# A Helical Minibinder on a 2Fe-2S Ferredoxin-Type Domain

The target is a 2Fe-2S ferredoxin-type domain-containing protein from *Marispirochaeta aestuarii*; the sequence used here may be one domain of a longer protein. Domains of this family hold an iron-sulfur cluster through cysteine side chains.

Target sequence: MARLTVQPENRSYPLSATVSLLNTLLRNSHPIQHKCGGKTQCGTCRIRILEGSRFLNPVGENELNRLGQENLAAGLRLACQTFAYGDVSIEIPKD

The binder is a 63-residue helical minibinder.

Starting design: SDEMEEILRELEELVEEKLPDNPEAQRKLRKVKEKYRRGGDDEIVLRLIWAFQIYIAEVQEEQ

Predicted starting complex, target first:
Amino acid sequence: MARLTVQPENRSYPLSATVSLLNTLLRNSHPIQHKCGGKTQCGTCRIRILEGSRFLNPVGENELNRLGQENLAAGLRLACQTFAYGDVSIEIPKD
Amino acid sequence: SDEMEEILRELEELVEEKLPDNPEAQRKLRKVKEKYRRGGDDEIVLRLIWAFQIYIAEVQEEQ
């Protein structure tokens, strides 16, 4: 069973390939900031991939447009648009 | 596999719930199911499912 690990807390949760990293965090009551103007996902759910990037879904056009190439190169993804089929370690940046 | 078949069933239910009258969504669903039926690698099929889940979320966000 793949696992999502969040640093620096070192909290680990089961990760299903078809459940986004955001929903994984929310289902396990892990705090993550997300601000929406009345929609489910709004683009403030930024995470930084520490390990396991090879298991992630490809970056889509919308994610690229919202984050930009520089942020993606730094390992940032949108948790609501990120899925993985293997073990992933992340941190949740403070804005 | 049995797990992939369950995932595809769940995806089909999600499409019917969230996008019941969307012909583009039905076309995408059919494409994913066809890729699986033709023996597509699980990783490739998963990538199609992921793209589709993101598409569904984006369409709902625009409503």

Both the structures and the verdicts on binding below come from computation; none of it has been measured, and whether any of these designs binds is unknown.

## The site and the starting interface

The site combines three kinds of surface. One is largely nonpolar and aromatic: the target's Ala17, Leu56, Pro58, Phe83 and Tyr85. Another is a polar edge around the target's Ser16 and Thr18. The third is a mixed polar and charged region with the target's Lys39, Glu61, Asn62 and Gln81.

The binder's helix 3 covers most of this. In the starting design its Trp50 lies across Leu56, Asn57, Pro58, Phe83, Ala84 and Tyr85 of the target and hydrogen-bonds to the backbone of Ala17. The binder's Leu46 and Glu43 meet Tyr85, its Gln53 reaches Thr18 and Phe83, and its Glu61 rests on Lys39. Helix 1 adds Ile7 against Thr18. This design is the first current lead.

## Helix 3 beside Tyr85 and Phe83

The first step makes two mutations on helix 3, Leu46Met and Ile54Val. The binder is predicted to be looser than the current lead, which stays in place. In the lead, the binder's Leu46 sits against the target's Ala17 and Tyr85, while Ile54 only grazes Asn57, Gln81 and Phe83. The variant has no reliably modelled placement, so its new contacts cannot be read. Both changes keep a nonpolar side chain, and the contacts do not say which one costs more.

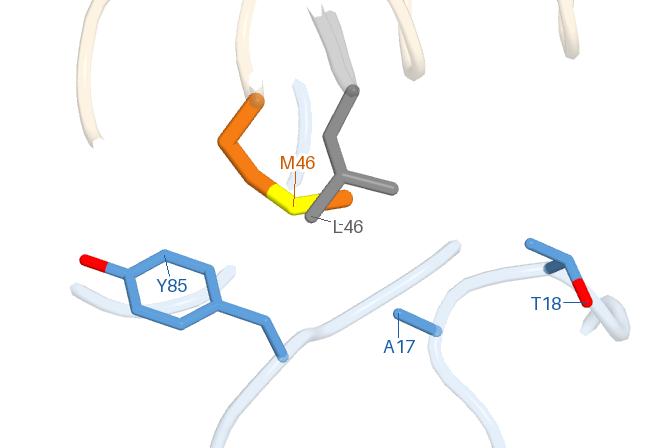
The Leu46Met mutation, with the old side chain in gray, the new one in orange and the target's Ala17, Thr18 and Tyr85 in blue. Throughout, dashed lines are the polar contacts of just the one model drawn; the text follows the consensus of the predictions, so the two can differ.

## The end of helix 3 near Lys39

The next step pairs Gln60Tyr with Glu61Thr, near the end of helix 3. The variant's predicted interaction with the target matches that of the current lead, which is kept. Before the change, the binder's Gln60 touches the target's Lys39 lightly and Glu61 lies against the same lysine. Threonine removes a negative charge beside a positive one, yet no net loss is predicted. The variant's own contacts are not modelled dependably, so an offsetting gain from the tyrosine can be neither shown nor excluded.

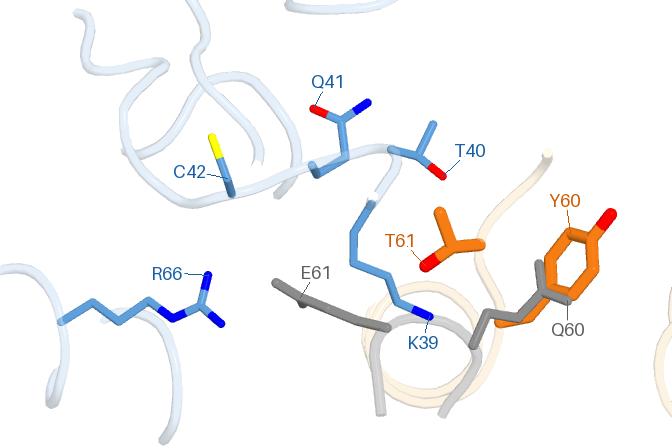
Glu61Thr and Gln60Tyr, with the variant laid onto the earlier design's pose near the target's Lys39, Thr40, Gln41, Cys42 and Arg66.

Ile54Asn and Gln60Arg come next, again on helix 3. If they go ahead, the current lead is expected to remain the better binder, so it is retained. The binder's Ile54 has only light contact with the target's Asn57, Gln81 and Phe83, and Gln60 has only a slight touch on Lys39. The model gives no dependable position for either replacement. Arginine does bring a positive charge towards the target's lysine, which may be unfavorable, but the asparagine changes at the same time and the loss cannot be assigned.

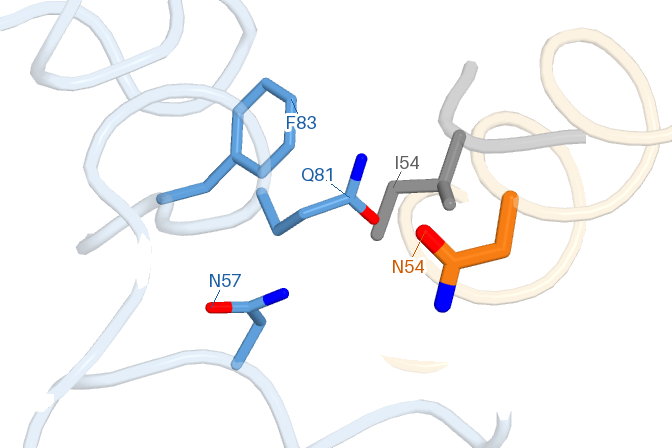
The Ile54Asn mutation beside the target's Asn57, Gln81 and Phe83.

The following step combines Ile54Met and Glu61Gln. The model suggests that the pair leaves affinity for the target lower than before, and the current lead stands. Methionine replaces an isoleucine that makes only faint contact, and glutamine replaces the glutamate resting on the target's Lys39. Glutamine is neutral, but so is the threonine that was predicted to be tolerated at position 61, so lost charge alone is not a sufficient explanation. With the variant's placement uncertain, the contacts leave this result unexplained.

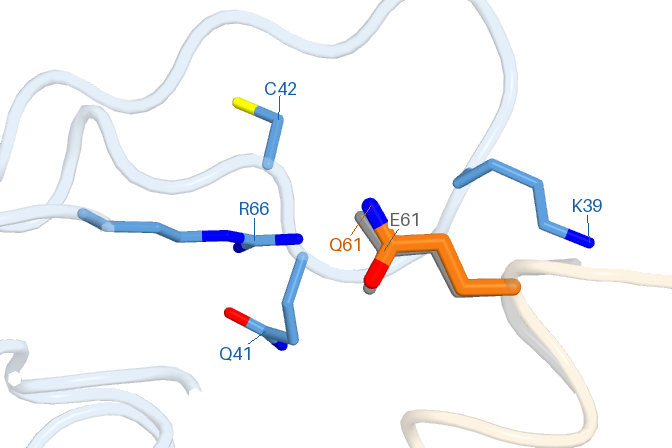
The Glu61Gln mutation, laid onto the earlier design's pose near the target's Lys39, Gln41, Cys42 and Arg66.

## The center of helix 3

Trp50Val and Ala57Gln now change the middle of helix 3 and a position about two turns further along. Applied to the current lead, they are predicted to favor binding by a large margin, and the double mutant becomes the current lead.

The binder shifts on the target. Val50 still meets Ala17, Asn57, Phe83, Ala84 and Tyr85, though it gives up tryptophan's hydrogen bond to the Ala17 backbone and its contacts with Leu56 and Pro58. Ala57 had no steady contact; Gln57 hydrogen-bonds to the backbone of the target's Cys80 and lies against Gln81 and Phe83. Elsewhere, the binder's Glu10 now meets Thr18, Arg47 meets Tyr85 and Ala51 meets Pro58, while Ile7, Gln53 and Glu61 lose earlier contacts. A plausible reading is that the smaller valine lets the helix settle differently, but the two mutations are not separated.

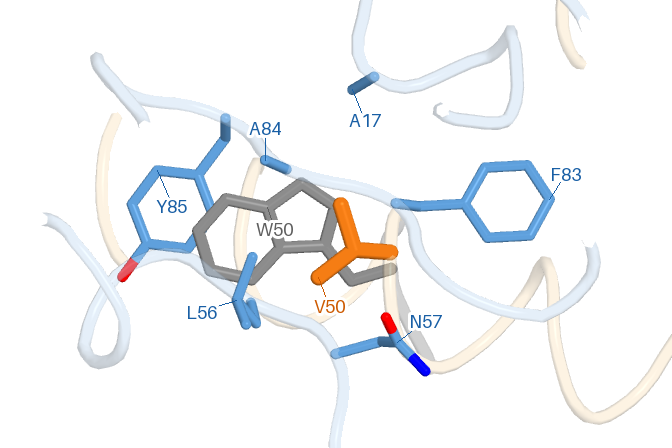
The Trp50Val mutation, with the old binder laid onto the new pose around the target's Ala17, Leu56, Asn57, Phe83, Ala84 and Tyr85.

## Helix 1 at Thr18, helix 3 at the Gly60 loop

Glu10Leu on helix 1 and Glu58Tyr on helix 3 are tried together. Their predicted effect on binding, judged against the current lead, is a large reduction, and the lead does not change. The binder's Glu10 hydrogen-bonds to the target's Thr18 and lies against it, whereas Glu58 only skims Gly60, Glu61 and Asn62. Leucine cannot make a side-chain hydrogen bond, which may explain part of the loss. The variant has no trustworthy modelled contacts, and tyrosine's share remains unknown.

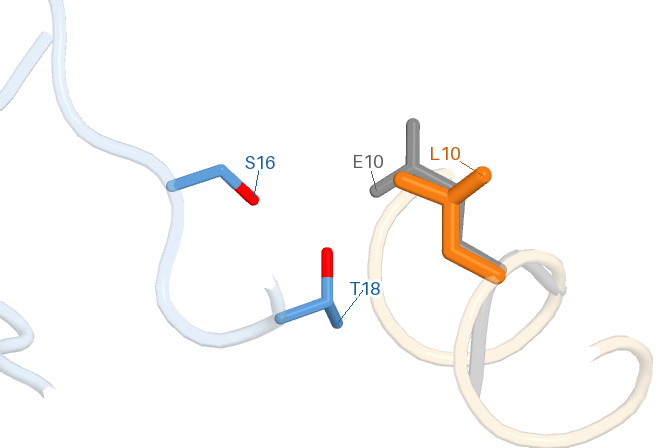
The Glu10Leu mutation, laid onto the earlier design's pose beside the target's Ser16 and Thr18.

## Positions 50 and 53 over Phe83

This step makes Val50Phe and Gln53Leu, one turn apart on helix 3. The binder is predicted to be looser than the current lead, so neither mutation is carried forward. Phe50 keeps the contacts with the target's Asn57, Phe83, Ala84 and Tyr85 but loses Ala17. Leu53 still meets Thr18 and Phe83, without glutamine's hydrogen bond to the Ala17 backbone. Nearby, the binder's Glu43 and Arg47 both lose Tyr85, while Ile7 gains Ala17 and Glu61 regains Lys39. The bulk of phenylalanine may disturb the neighboring contacts, though leucine could also contribute.

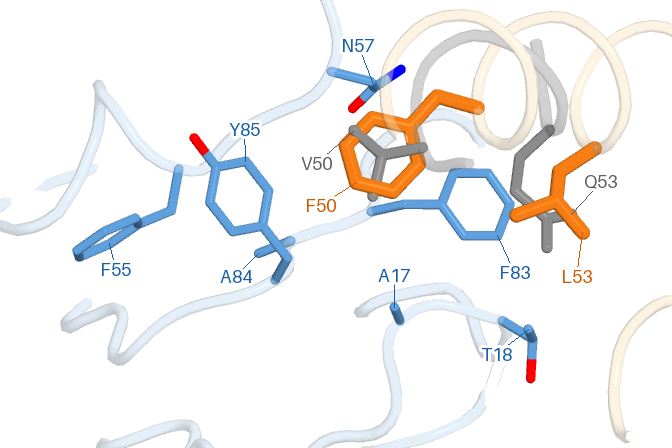
Val50Phe and Gln53Leu among the target's Ala17, Thr18, Phe55, Asn57, Phe83, Ala84 and Tyr85.

## Where helices 1 and 3 meet Ala17 and Thr18

Glu10Tyr on helix 1 is joined by Ile49Leu on helix 3. The variant is predicted to form a much weaker interaction with the target than the current lead does, and the lead is unchanged. Glu10 again gives up its place against Thr18, where it also hydrogen-bonds; Ile49 has only a marginal contact with the target's Ala17. Tyrosine is polar at its tip but larger and uncharged, so it may not replace the compact, acidic glutamate. The new contacts cannot be read with confidence, and the leucine change is not isolated.

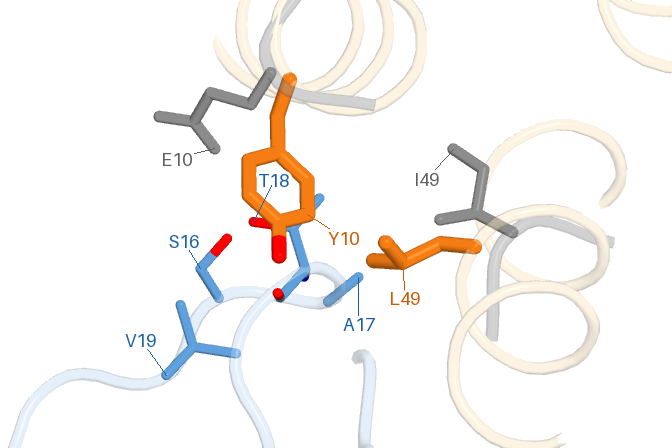
Glu10Tyr and Ile49Leu, laid onto the earlier design's pose around the target's Ser16, Ala17, Thr18 and Val19.

## Helix 3 over Asn57 and Phe83

Gln53Ala and Ile54Gly shorten two neighboring side chains on helix 3. If they go ahead, the current lead is expected to be outperformed as a binder of the target, by a plain margin; they are carried forward as the new lead.

The contacts seem to argue the other way. Ala53 keeps Phe83 but loses Thr18 and the hydrogen bond to the Ala17 backbone. Gly54 merely brushes the target's Asn57 and Phe83, where isoleucine had lain firmly against them. The binder's Gln57 loses its hydrogen bond to the Cys80 backbone, and its Glu61 exchanges a hydrogen bond with Asn62 for one with Gln81. Less crowding is possible, but the contacts do not demonstrate it, and the benefit belongs to the pair.

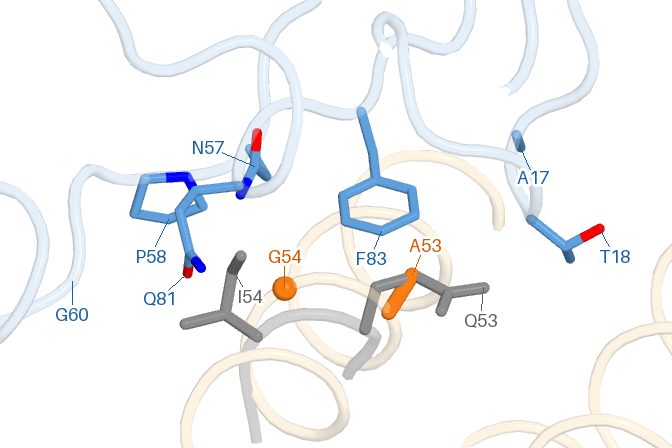
Ile54Gly and Gln53Ala near the target's Ala17, Thr18, Asn57, Pro58, Gly60, Gln81 and Phe83.

## Helix 1 at Ser16, helix 3 at Asn62

Ile7Glu and Glu58Lys alter both helices at once. The model suggests that they leave affinity for the target lower than before, and the current lead is kept. Glu7 gains hydrogen bonds to the target's Ser16 and to the backbone of Ala17, where isoleucine had only light contact. Lys58, however, makes no steady contact, while the glutamate it replaces hydrogen-bonds to the backbone of the target's Glu61 and Asn62 and lies against Asn62. The binder's Gln57 also loses Gln81. The lost contacts at 58 may outweigh the gains at 7, even though glutamate sits near a like charge on the target's Glu61.

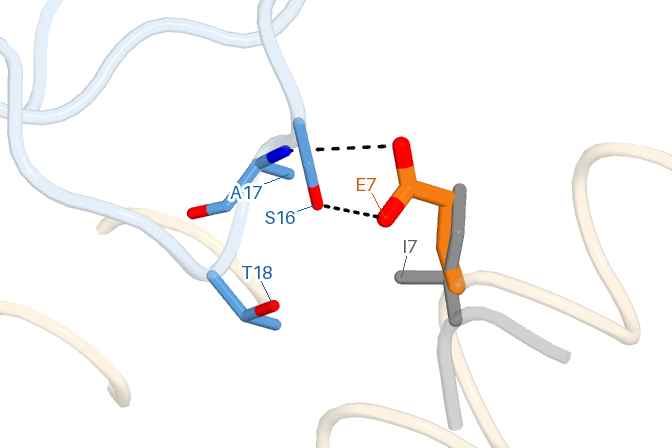
The Ile7Glu mutation beside the target's Ser16, Ala17 and Thr18.

## Helix 1 and the Lys39–Gln81 corner

Ile7Thr is combined with Glu61Asp. Applied to the current lead, the pair is predicted to be binding-neutral, and the lead remains. Thr7 keeps the same faint contact with the target's Ala17 and Thr18. Asp61 retains the hydrogen bond to Gln81 and adds contact with Lys39 and hydrogen bonds to the side chain and backbone of Thr40. The shorter acid keeps the negative charge, but its extra contacts bring no predicted gain.

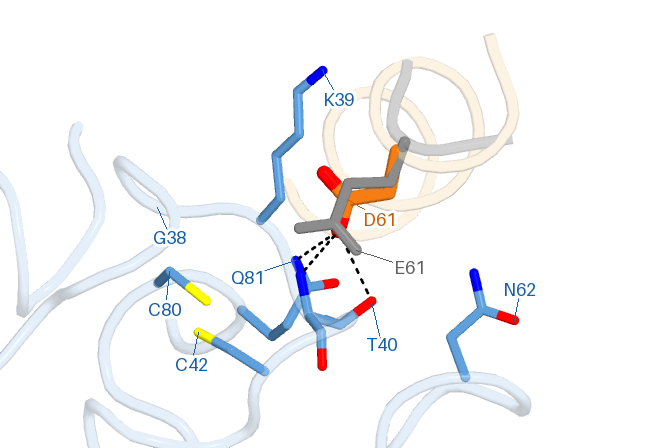
The Glu61Asp mutation, made alongside Ile7Thr, near the target's Gly38, Lys39, Thr40, Cys42, Asn62, Cys80 and Gln81.

Glu61Asp returns, now with Ala51Ser in the middle of helix 3. The predicted effect on binding, judged against the current lead, is neutral, and the lead is retained. Ala51 lies against the target's Pro58; Ser51 has looser contact with Pro58 and Asn57. Asp61 again reaches Lys39, the Thr40 backbone and Gln81. Serine adds polarity beside a nonpolar proline, with no net cost predicted for the pair.

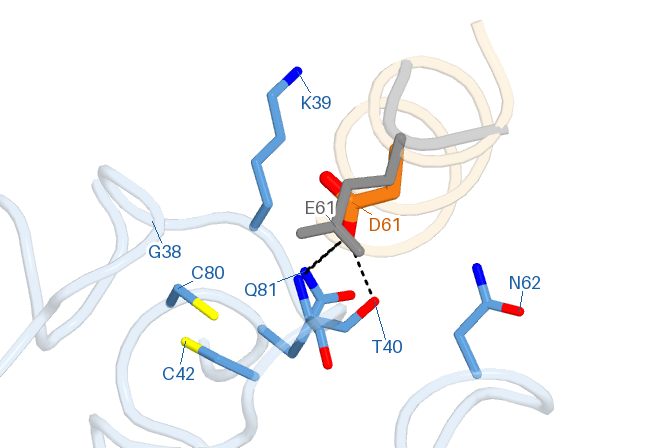
The Glu61Asp mutation, made alongside Ala51Ser, near the target's Gly38, Lys39, Thr40, Cys42, Asn62, Cys80 and Gln81.

Glu5Arg and Leu14Val both fall on helix 1. The binder is predicted to be on par with the current lead, which is not replaced. Position 5 has no steady target contact before or after, so even a reversal of charge there has little to act on. Leu14 lightly touches the target's Thr18, and the shorter valine loses that touch without an evident penalty.

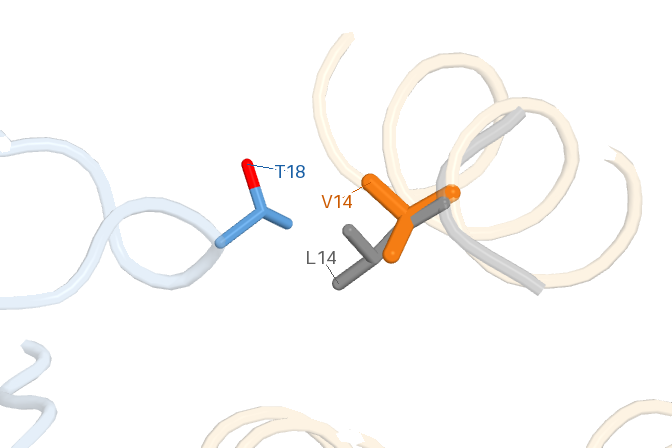
The Leu14Val mutation beside the target's Thr18.

Leu8Ile on helix 1 accompanies Glu61Asp. The predicted interaction with the target matches that of the current lead, which holds its place. Position 8 faces no steady target contact with either side chain. Asp61 makes its contact with Lys39 and its hydrogen bonds to Gln81 and the Thr40 backbone, again without changing the overall prediction.

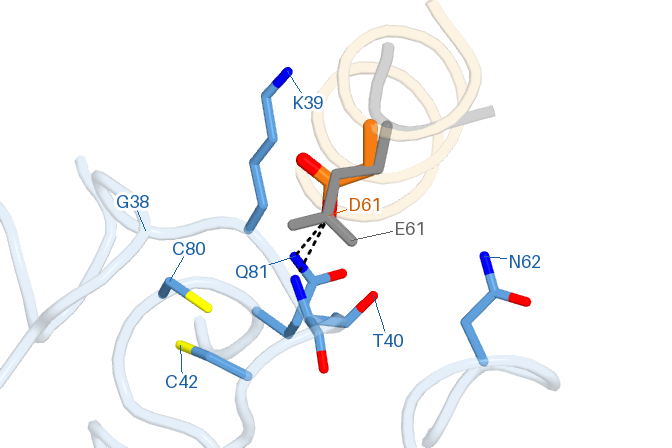
The Glu61Asp mutation, made alongside Leu8Ile, near the target's Gly38, Lys39, Thr40, Cys42, Asn62, Cys80 and Gln81.

Glu17Asp, also on helix 1, is paired with Glu61Asp. If the two go ahead, the current lead is expected to be matched as a binder of the target, and it stays the reference. Residue 17 of the binder is away from the interface before and after, and both versions are acidic. Asp61 meets Lys39, Thr40 and Gln81 much as before.

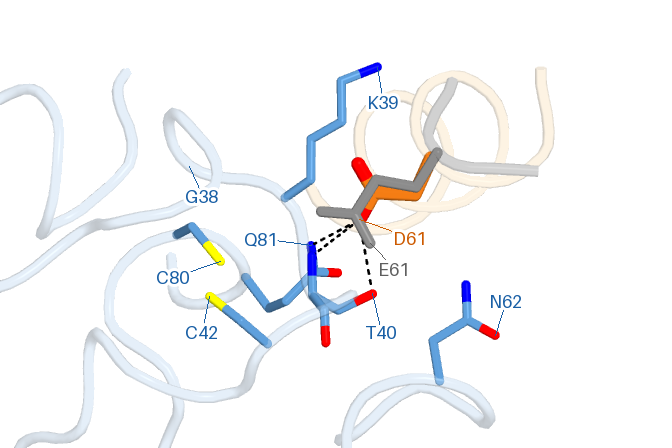
The Glu61Asp mutation, made alongside Glu17Asp, near the target's Gly38, Lys39, Thr40, Cys42, Asn62, Cys80 and Gln81.

Leu14Ala on helix 1 and Glu61Gln on helix 3 form the next pair. The model suggests that affinity for the target is lower than before, so the current lead is kept. Ala14 loses the slight touch on Thr18. Gln61 hydrogen-bonds to Gln81 and to both the side chain and backbone of Thr40, and so appears well engaged. The contacts therefore do not account for the loss, and neither mutation can be singled out.

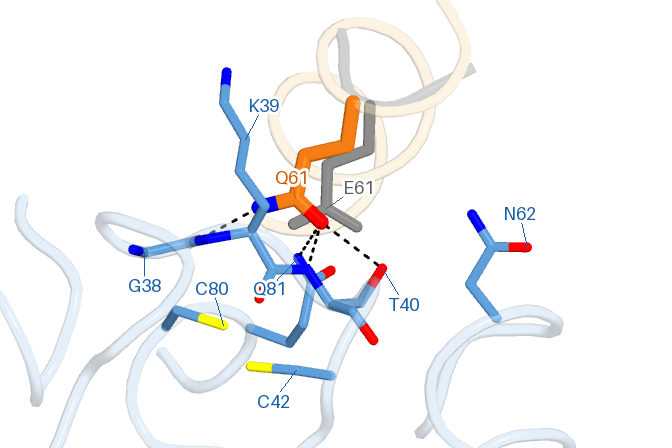
The Glu61Gln mutation near the target's Gly38, Lys39, Thr40, Cys42, Asn62, Cys80 and Gln81.

## Helix 3 from Tyr85 to Gln81

Leu46Ile and Gln57Leu sit three turns apart on helix 3. Applied to the current lead, they are predicted to disfavor binding strongly, and the lead is unchanged. Leu46 lies against the target's Tyr85, and Gln57 against Gln81 and Phe83. Leucine at 57 gives up a polar group beside the polar Gln81, which may hurt, while isoleucine alters the shape offered to Tyr85. The variant's placement is too uncertain to apportion the loss.

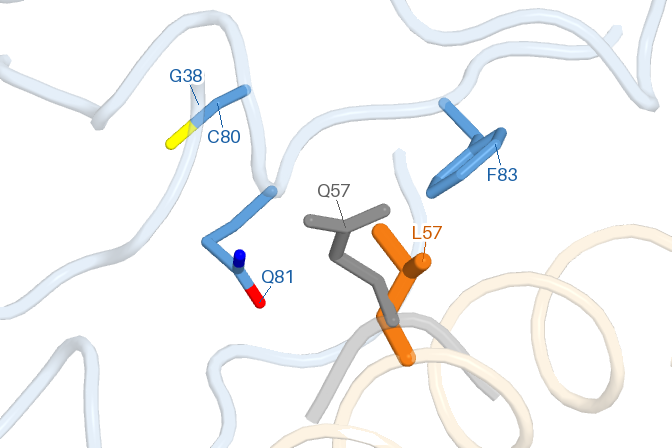
The Gln57Leu mutation near the target's Gly38, Cys80, Gln81 and Phe83.

## The finished complex

The best design overall is the lead established by Gln53Ala and Ile54Gly, which also carries Trp50Val and Ala57Gln. It is predicted to bind far more tightly than the starting design, and its interface is modelled with confidence.

Final design: SDEMEEILRELEELVEEKLPDNPEAQRKLRKVKEKYRRGGDDEIVLRLIVAFAGYIQEVQEEQ

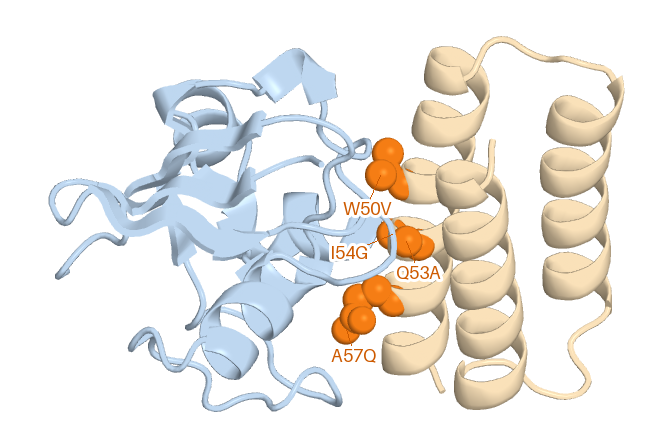
The whole final complex, with the target in pale blue, the binder in pale orange and the side chains that differ from the start shown as orange spheres.

## What this target wants from a binder

The predictions favor a helix 3 that lies closely over the target's Phe83 and Tyr85 without a bulky residue at its center. Valine at 50 belongs to the most improved pair, while tryptophan and phenylalanine there belong to weaker designs. Small residues at 53 and 54 are favored together in the final setting. Valine, asparagine and methionine at 54 all appear in losing pairs, but on the starting pose, so they do not define a general rule.

Leucine at 46 is the safest choice against Tyr85, since methionine and isoleucine both occur in weaker pairs. Glutamine at 57 suits the ground between Phe83 and Gln81 better than leucine, as far as paired mutations can show. On helix 1, glutamate at 10 is worth keeping for its hydrogen bonds to Ser16 and Thr18; leucine and tyrosine both accompany large predicted losses.

Glutamate is also favored at 58, where it reaches the backbone of the target's Glu61 and Asn62, and where tyrosine and lysine both appear in weaker designs. At 61, glutamate and aspartate look interchangeable. Glutamine there falls in two losing pairs, though threonine was tolerated in the starting design, so a strict need for charge is unproven. Positions 5, 8 and 17 make no steady contact and offer little leverage.

The wider caution is that more contacts do not guarantee a better prediction: aspartate at 61 adds several for no gain, while the last improvement gives some up. What to avoid is bulk at 50 and the loss of the polar anchors at 10 and 58.